The target is a PIN domain protein from Rickettsia.

Target sequence: MIGIDTNILVRYLTEDDLVQSVKATELIKKYFGQENSIFINNIVICELVWVLEKGYKYSKEQIIMVLKEIFSTVEFSFENQQILWLSILEYETHKTDFLIF

Starting nanobody, numbered sequentially along the chain: QVQLQESGGGLVQAGGSLRLSCAASERTSSIYAMGWFRQGPGKEREFAAAINLFRGRTYYADSVKGRFTISRDNDKNTVYLQMNSLKPDDTAVYYCAAARPVRRGGVRDEDAYAYWGQGTQVTVSS

Every structure and binding effect described here was predicted by computation, not measured.

## Mutant 1: S29R and G105L

In simulations, the S29R/G105L mutant was predicted to bind far less favorably than the parent sequence and could not be placed reliably. Ser29 in CDR1 had hydrogen-bonded to the target's Glu61, while Gly105 in CDR3 grazed target Thr25 and Lys29. Either larger side chain may have lacked room.

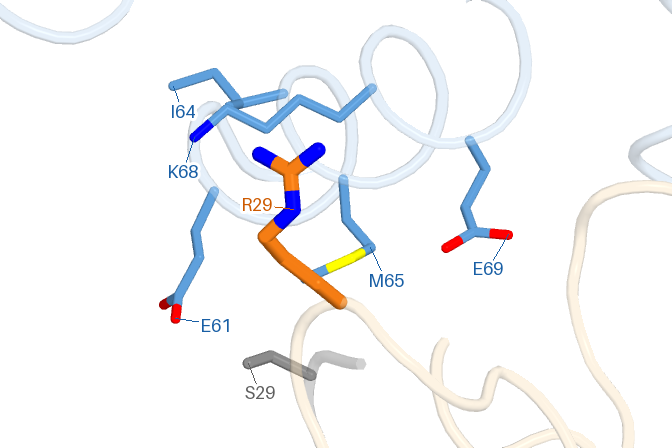
S29R overlaid on the parent's pose near Glu61 and Met65, with the old side chain gray, the new one orange and target residues blue. Here and below, any dashes link polar atoms that lie close in one sampled model; the discussion ignores those that don't recur across predictions.

## Mutant 2: R27V and V102W

R27V with V102W seemed to leave predicted affinity much lower, and the binding position became uncertain. The binder's Arg27 had no steady contact, but Val102 had nestled among target Tyr12, Glu69, Ile70, Thr73 and Phe76. Tryptophan was plausibly too big for that largely hydrophobic site.

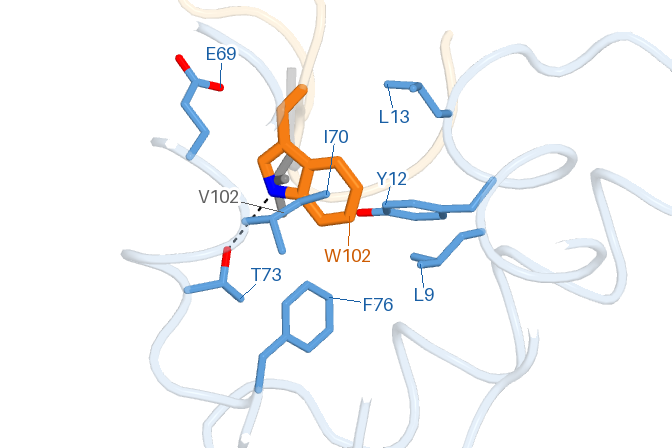
V102W among target Tyr12, Ile70, Thr73 and Phe76.

## Mutant 3: F54Y and G105W

Per the model, binding after F54Y and G105W moved sharply downward. Tyr54 in CDR2 kept phenylalanine's contacts with target Tyr58 and Gln62, and Trp105 reached target Lys29 and Phe32. However, the binder's Val102 exchanged target Thr73 and Phe76 for Leu13, and its Ser30 lost target Met65. The tryptophan may have nudged CDR3 out of place.

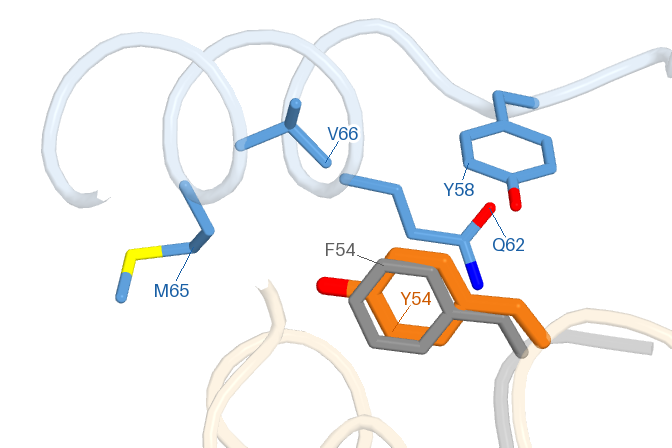
F54Y beside target Tyr58 and Gln62.

## Mutant 4: V102N, R103Q and G106E

The model said V102N, R103Q and G106E greatly weakened the interface, leaving no dependable structure. The binder's Arg103 had formed a salt bridge with target Glu15 and hydrogen bonds with target Tyr12. Glutamine removed its charge, Glu106 added an acid near Glu15, and Asn102 made a hydrophobic contact polar. Any of these could have hurt.

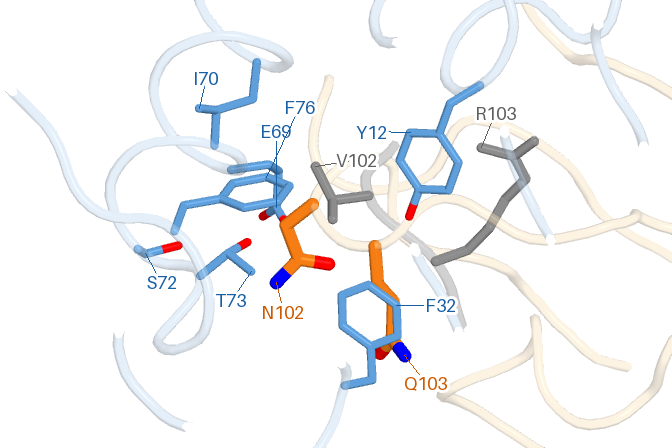
V102N and R103Q overlaid on the parent's pose near target Tyr12, Ile70 and Phe76.

## Mutant 5: R100Y, P101I and V102L

For R100Y, P101I and V102L, the predicted verdict was strongly unfavorable, and the docking was unclear. The binder's Arg100 had paired with target Glu69, and Pro101 had rested against target Met65, Val66 and Glu69. Giving up both a salt bridge and proline's rigidity could explain the result, so the leucine could not be judged separately.

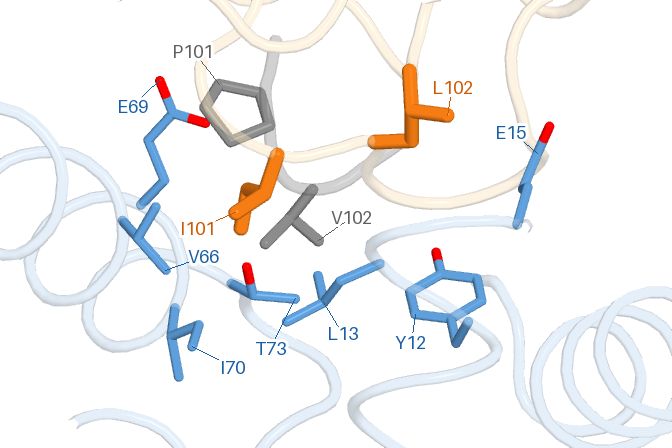
V102L and P101I near target Tyr12, Val66, Glu69 and Ile70.

## Mutant 6: Y32R and P101K

Y32R with P101K showed a large loss in computed affinity and no settled binding mode. The binder's Tyr32 had hydrogen-bonded to the backbone of target Leu13 and Thr14. Both replacements were long and charged, and lysine seemed a poor match for proline's spot against target Met65 and Val66.

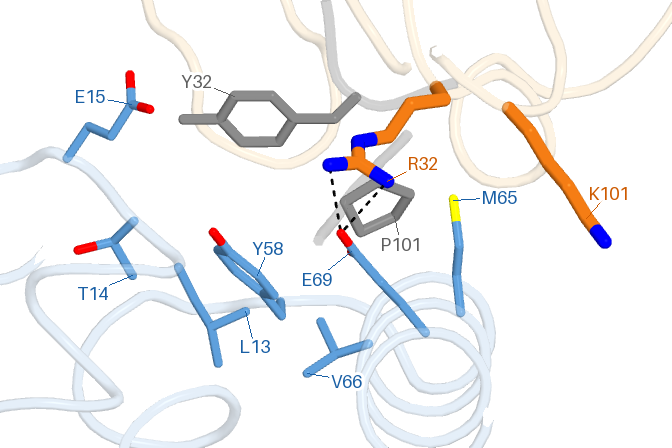
Y32R and P101K near target Leu13, Thr14, Met65 and Val66.

## Mutant 7: S29N and R104L

In simulations, the S29N/R104L mutant was expected to bind about as favorably as the parent sequence, which was kept. Asn29 lost serine's hydrogen bond to target Glu61 and only brushed target Met65. Leu104 gave up arginine's salt bridge with target Glu75 but still lay against target Phe32. Neither polar interaction appeared essential.

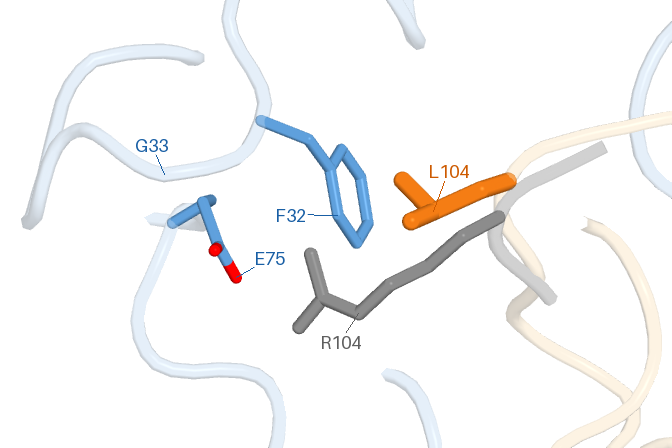
R104L near target Phe32 and Glu75.

## Mutant 8: S29D, Y59F and R104N

S29D, Y59F and R104N seemed to leave predicted affinity far lower, with no trustworthy placement. The binder's Tyr59 had only skimmed target Glu15. Asp29 may have been repelled by target Glu61, and Asn104 offered less hydrophobic surface to target Phe32 than either arginine or leucine.

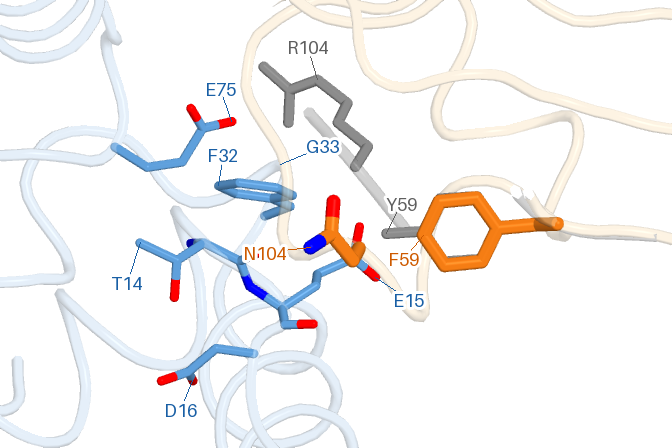
R104N and Y59F overlaid on the parent's pose near target Glu15, Phe32 and Glu75.

## Mutant 9: R103I and R104H

Modelled binding fell steeply after R103I and R104H, and the complex was poorly defined. The substitutions removed the arginines that had paired with target Glu15 and Glu75. Since leucine had been tolerated at binder position 104, suspicion fell more on losing Arg103, although histidine may also have fitted badly.

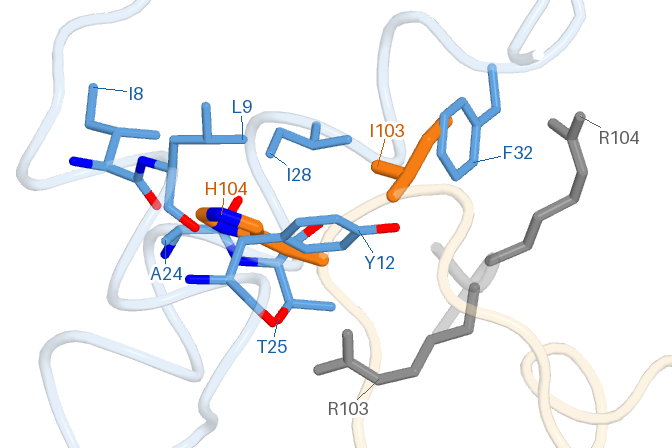
R104H and R103I overlaid on the parent's pose near target Tyr12, Thr25 and Phe32.

## Mutant 10: S30I, R55G and P101F

The model said S30I, R55G and P101F severely weakened the interface and could not settle on an arrangement. The binder's Ser30 and Pro101 had both touched target Met65, so enlarging them may have crowded that helix. Glycine also removed the side chain with which Arg55 had leaned on target Tyr56 and Tyr58.

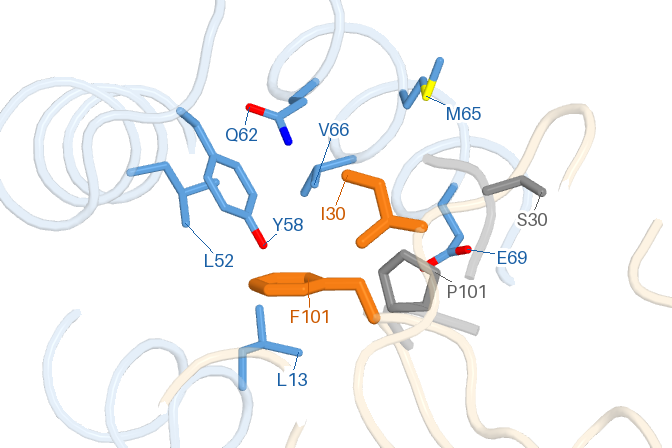
P101F and S30I near target Gln62, Met65 and Val66.

## Mutant 11: S30G, R55W and G106S

For S30G, R55W and G106S, the predicted verdict was neutral, and the parent sequence stayed. Trp55 kept target Tyr56 and traded Tyr58 for Thr14 and Asp16, while Ser106 gained a hydrogen bond to target Glu15. Meanwhile, Gly30 loosened its contact with target Met65, and the binder's Val102 lost target Tyr12 and Thr73. Gains and losses may have cancelled.

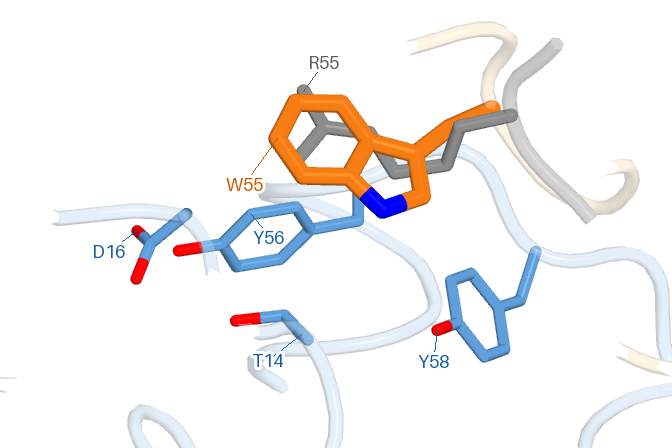
R55W among target Thr14, Asp16, Tyr56 and Tyr58.

## Mutant 12: V107I and D109E

V107I with D109E showed a gain in computed affinity and became the parent sequence. Ile107 preserved valine's packing and backbone hydrogen bond with target Glu15. Asp109 had hardly reached target Lys29, but glutamate, one carbon longer, formed a salt bridge with it. That probably helped, as may a new hydrogen bond from the binder's Tyr59 to the Glu15 backbone.

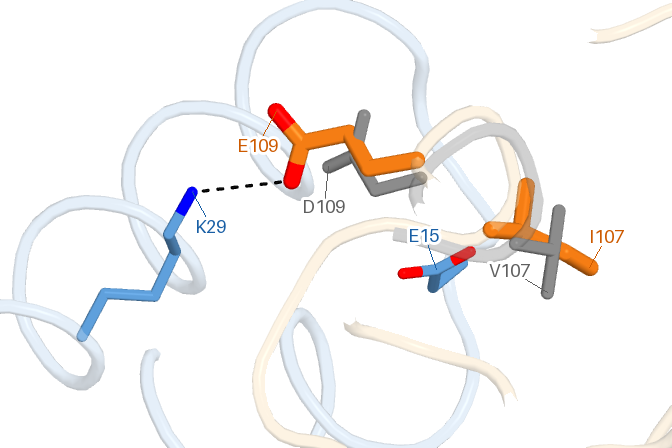
V107I and D109E with target Glu15 and Lys29.

## Mutant 13: S29A, R57S and G106S

In simulations, the S29A/R57S/G106S mutant was predicted to bind more favorably than the parent sequence and replaced it. The substituted residues explained little: Ala29 and Ser57 had no steady contacts, Arg57's hydrogen bond to the target's Asp16 backbone was gone, and Ser106 made only glancing contact. The benefit may have been indirect, since the binder's Asn52 gained a hydrogen bond to the backbone of target Thr14, and its Tyr32 switched from the target's backbone to Glu15.

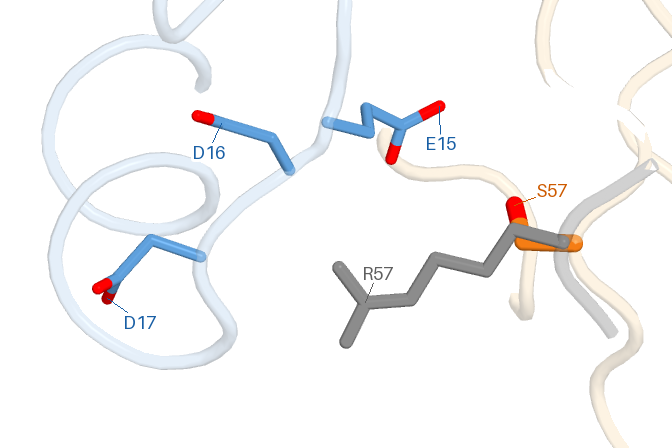
R57S near target Glu15, Asp16 and Asp17.

## Mutant 14: R55E and G105L

R55E with G105L seemed to leave predicted affinity much lower, with no reliable docking. In this parent, Arg55 had hydrogen-bonded to the backbone of target Thr14 and Glu15 and lain against Asp16. Glutamate was probably unwelcome in that acidic patch, though Leu105 had also featured in an earlier large loss.

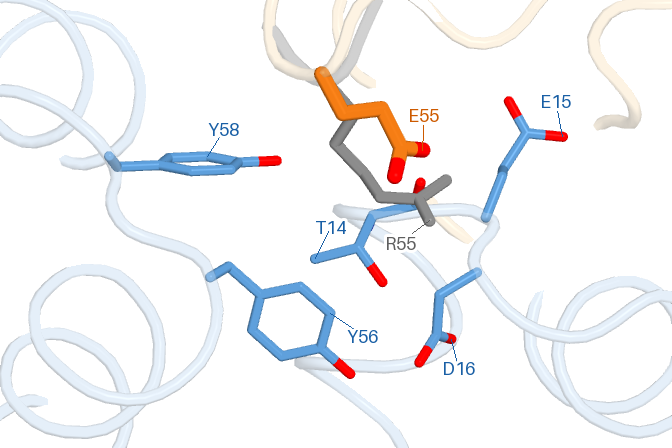
R55E overlaid on the parent's pose near target Thr14, Glu15 and Asp16.

## Mutant 15: G105A and S106T

Per the model, binding after G105A and S106T moved downward. Like glycine, Ala105 just grazed target Thr25, while Thr106 packed more closely than serine against target Val22 and Thr25. Yet the binder's Asp111 lost a salt bridge with target Lys29, and its Arg55 lost a hydrogen bond to target Glu15. Even modest added bulk may have shifted the loop.

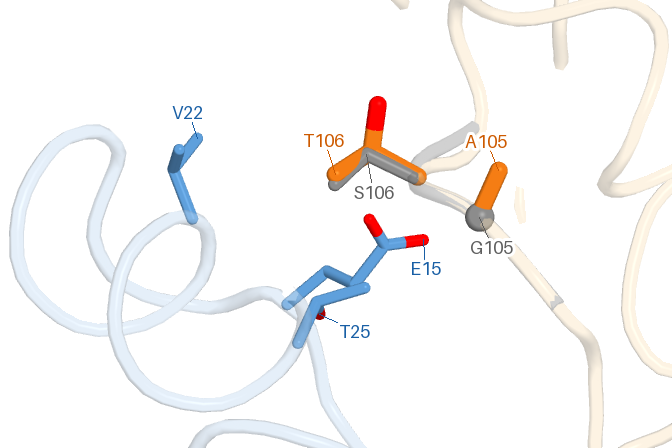
S106T and G105A near target Glu15, Val22 and Thr25.

## Mutant 16: Y32N and R55I

The model said Y32N and R55I strengthened the interface, and both entered the parent sequence. Asn32 dropped tyrosine's contacts with target Glu15 and only brushed target Leu13. Ile55 gave up arginine's hydrogen bonds but sat against target Thr14 and Tyr56, while the binder's Ala29 now met target Glu61 and Gln62. Better nonpolar packing may have outweighed the lost bonds, though neither substitution was tested alone.

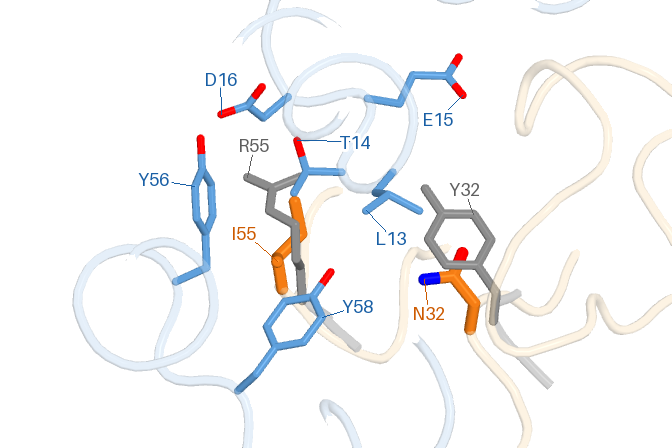
R55I and Y32N near target Leu13, Thr14, Glu15 and Tyr56.

## Mutant 17: S106P and I107G

For S106P and I107G, the predicted verdict was strongly unfavorable. Pro106 touched target Thr25 but lost the hydrogen bond that serine had been making to target Glu15. Gly107 kept its backbone bond to Glu15 but had no side chain to pack there. The loop probably lost both grip and its preferred shape.

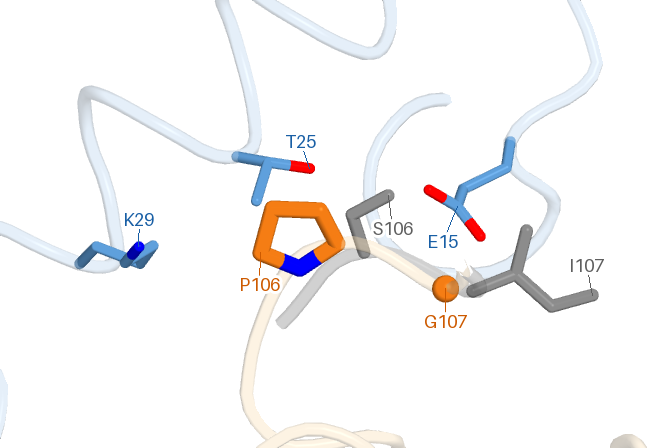
S106P and I107G near target Glu15 and Thr25.

## What the target wants

The best design was mutant 16, carrying S29A, Y32N, R55I, R57S, G106S, V107I and D109E. It was predicted to bind far better than the start, with a confidently modelled interface.

Final sequence: QVQLQESGGGLVQAGGSLRLSCAASERTASINAMGWFRQGPGKEREFAAAINLFIGSTYYADSVKGRFTISRDNDKNTVYLQMNSLKPDDTAVYYCAAARPVRRGSIREEDAYAYWGQGTQVTVSS

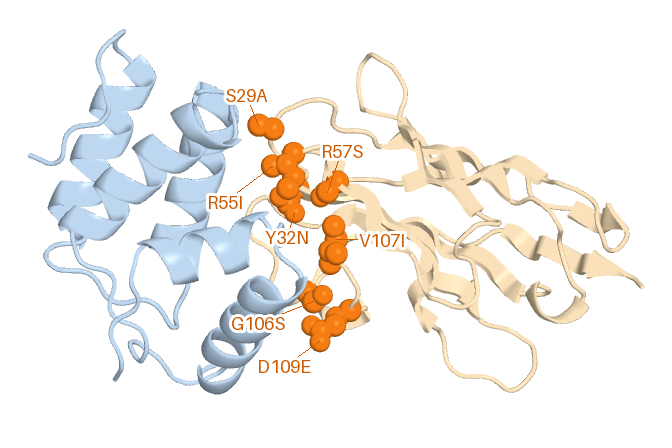
The final complex, with the target pale blue, the binder pale orange and side chains that differ from the start as orange spheres.

Substitutions always came in groups, so preferences at single positions remain inferences. The predictions favored an interface carried by CDR3, with compact, nonpolar Pro101 and Val102 against the target's Leu13, Met65, Val66 and Glu69. Around them, the binder's Arg100, Arg103 and Arg104 paired with target Glu69, Glu15 and Glu75, respectively, although leucine against target Phe32 was tolerated at 104. Target Glu15 also engaged the binder's small, polar Ser106 and hydrophobic Ile107, and Glu109 had the reach to pair with target Lys29.

Outside CDR3, the predictions favored a small alanine at binder position 29, aromatic Phe54 against target Tyr58 and Gln62, and hydrophobic Ile55 against target Thr14 and Tyr56. The binder's Asn52 and Tyr59 supplied hydrogen bonds to the target's backbone.

The predictions argued against replacing the binder's Pro101, Val102, Arg103 or Gly105, as every mutant that did so fared worse. They also disfavored mutants with acids at binder positions 29, 55 or 106, all near acidic target residues, and those with threonine or proline at 106.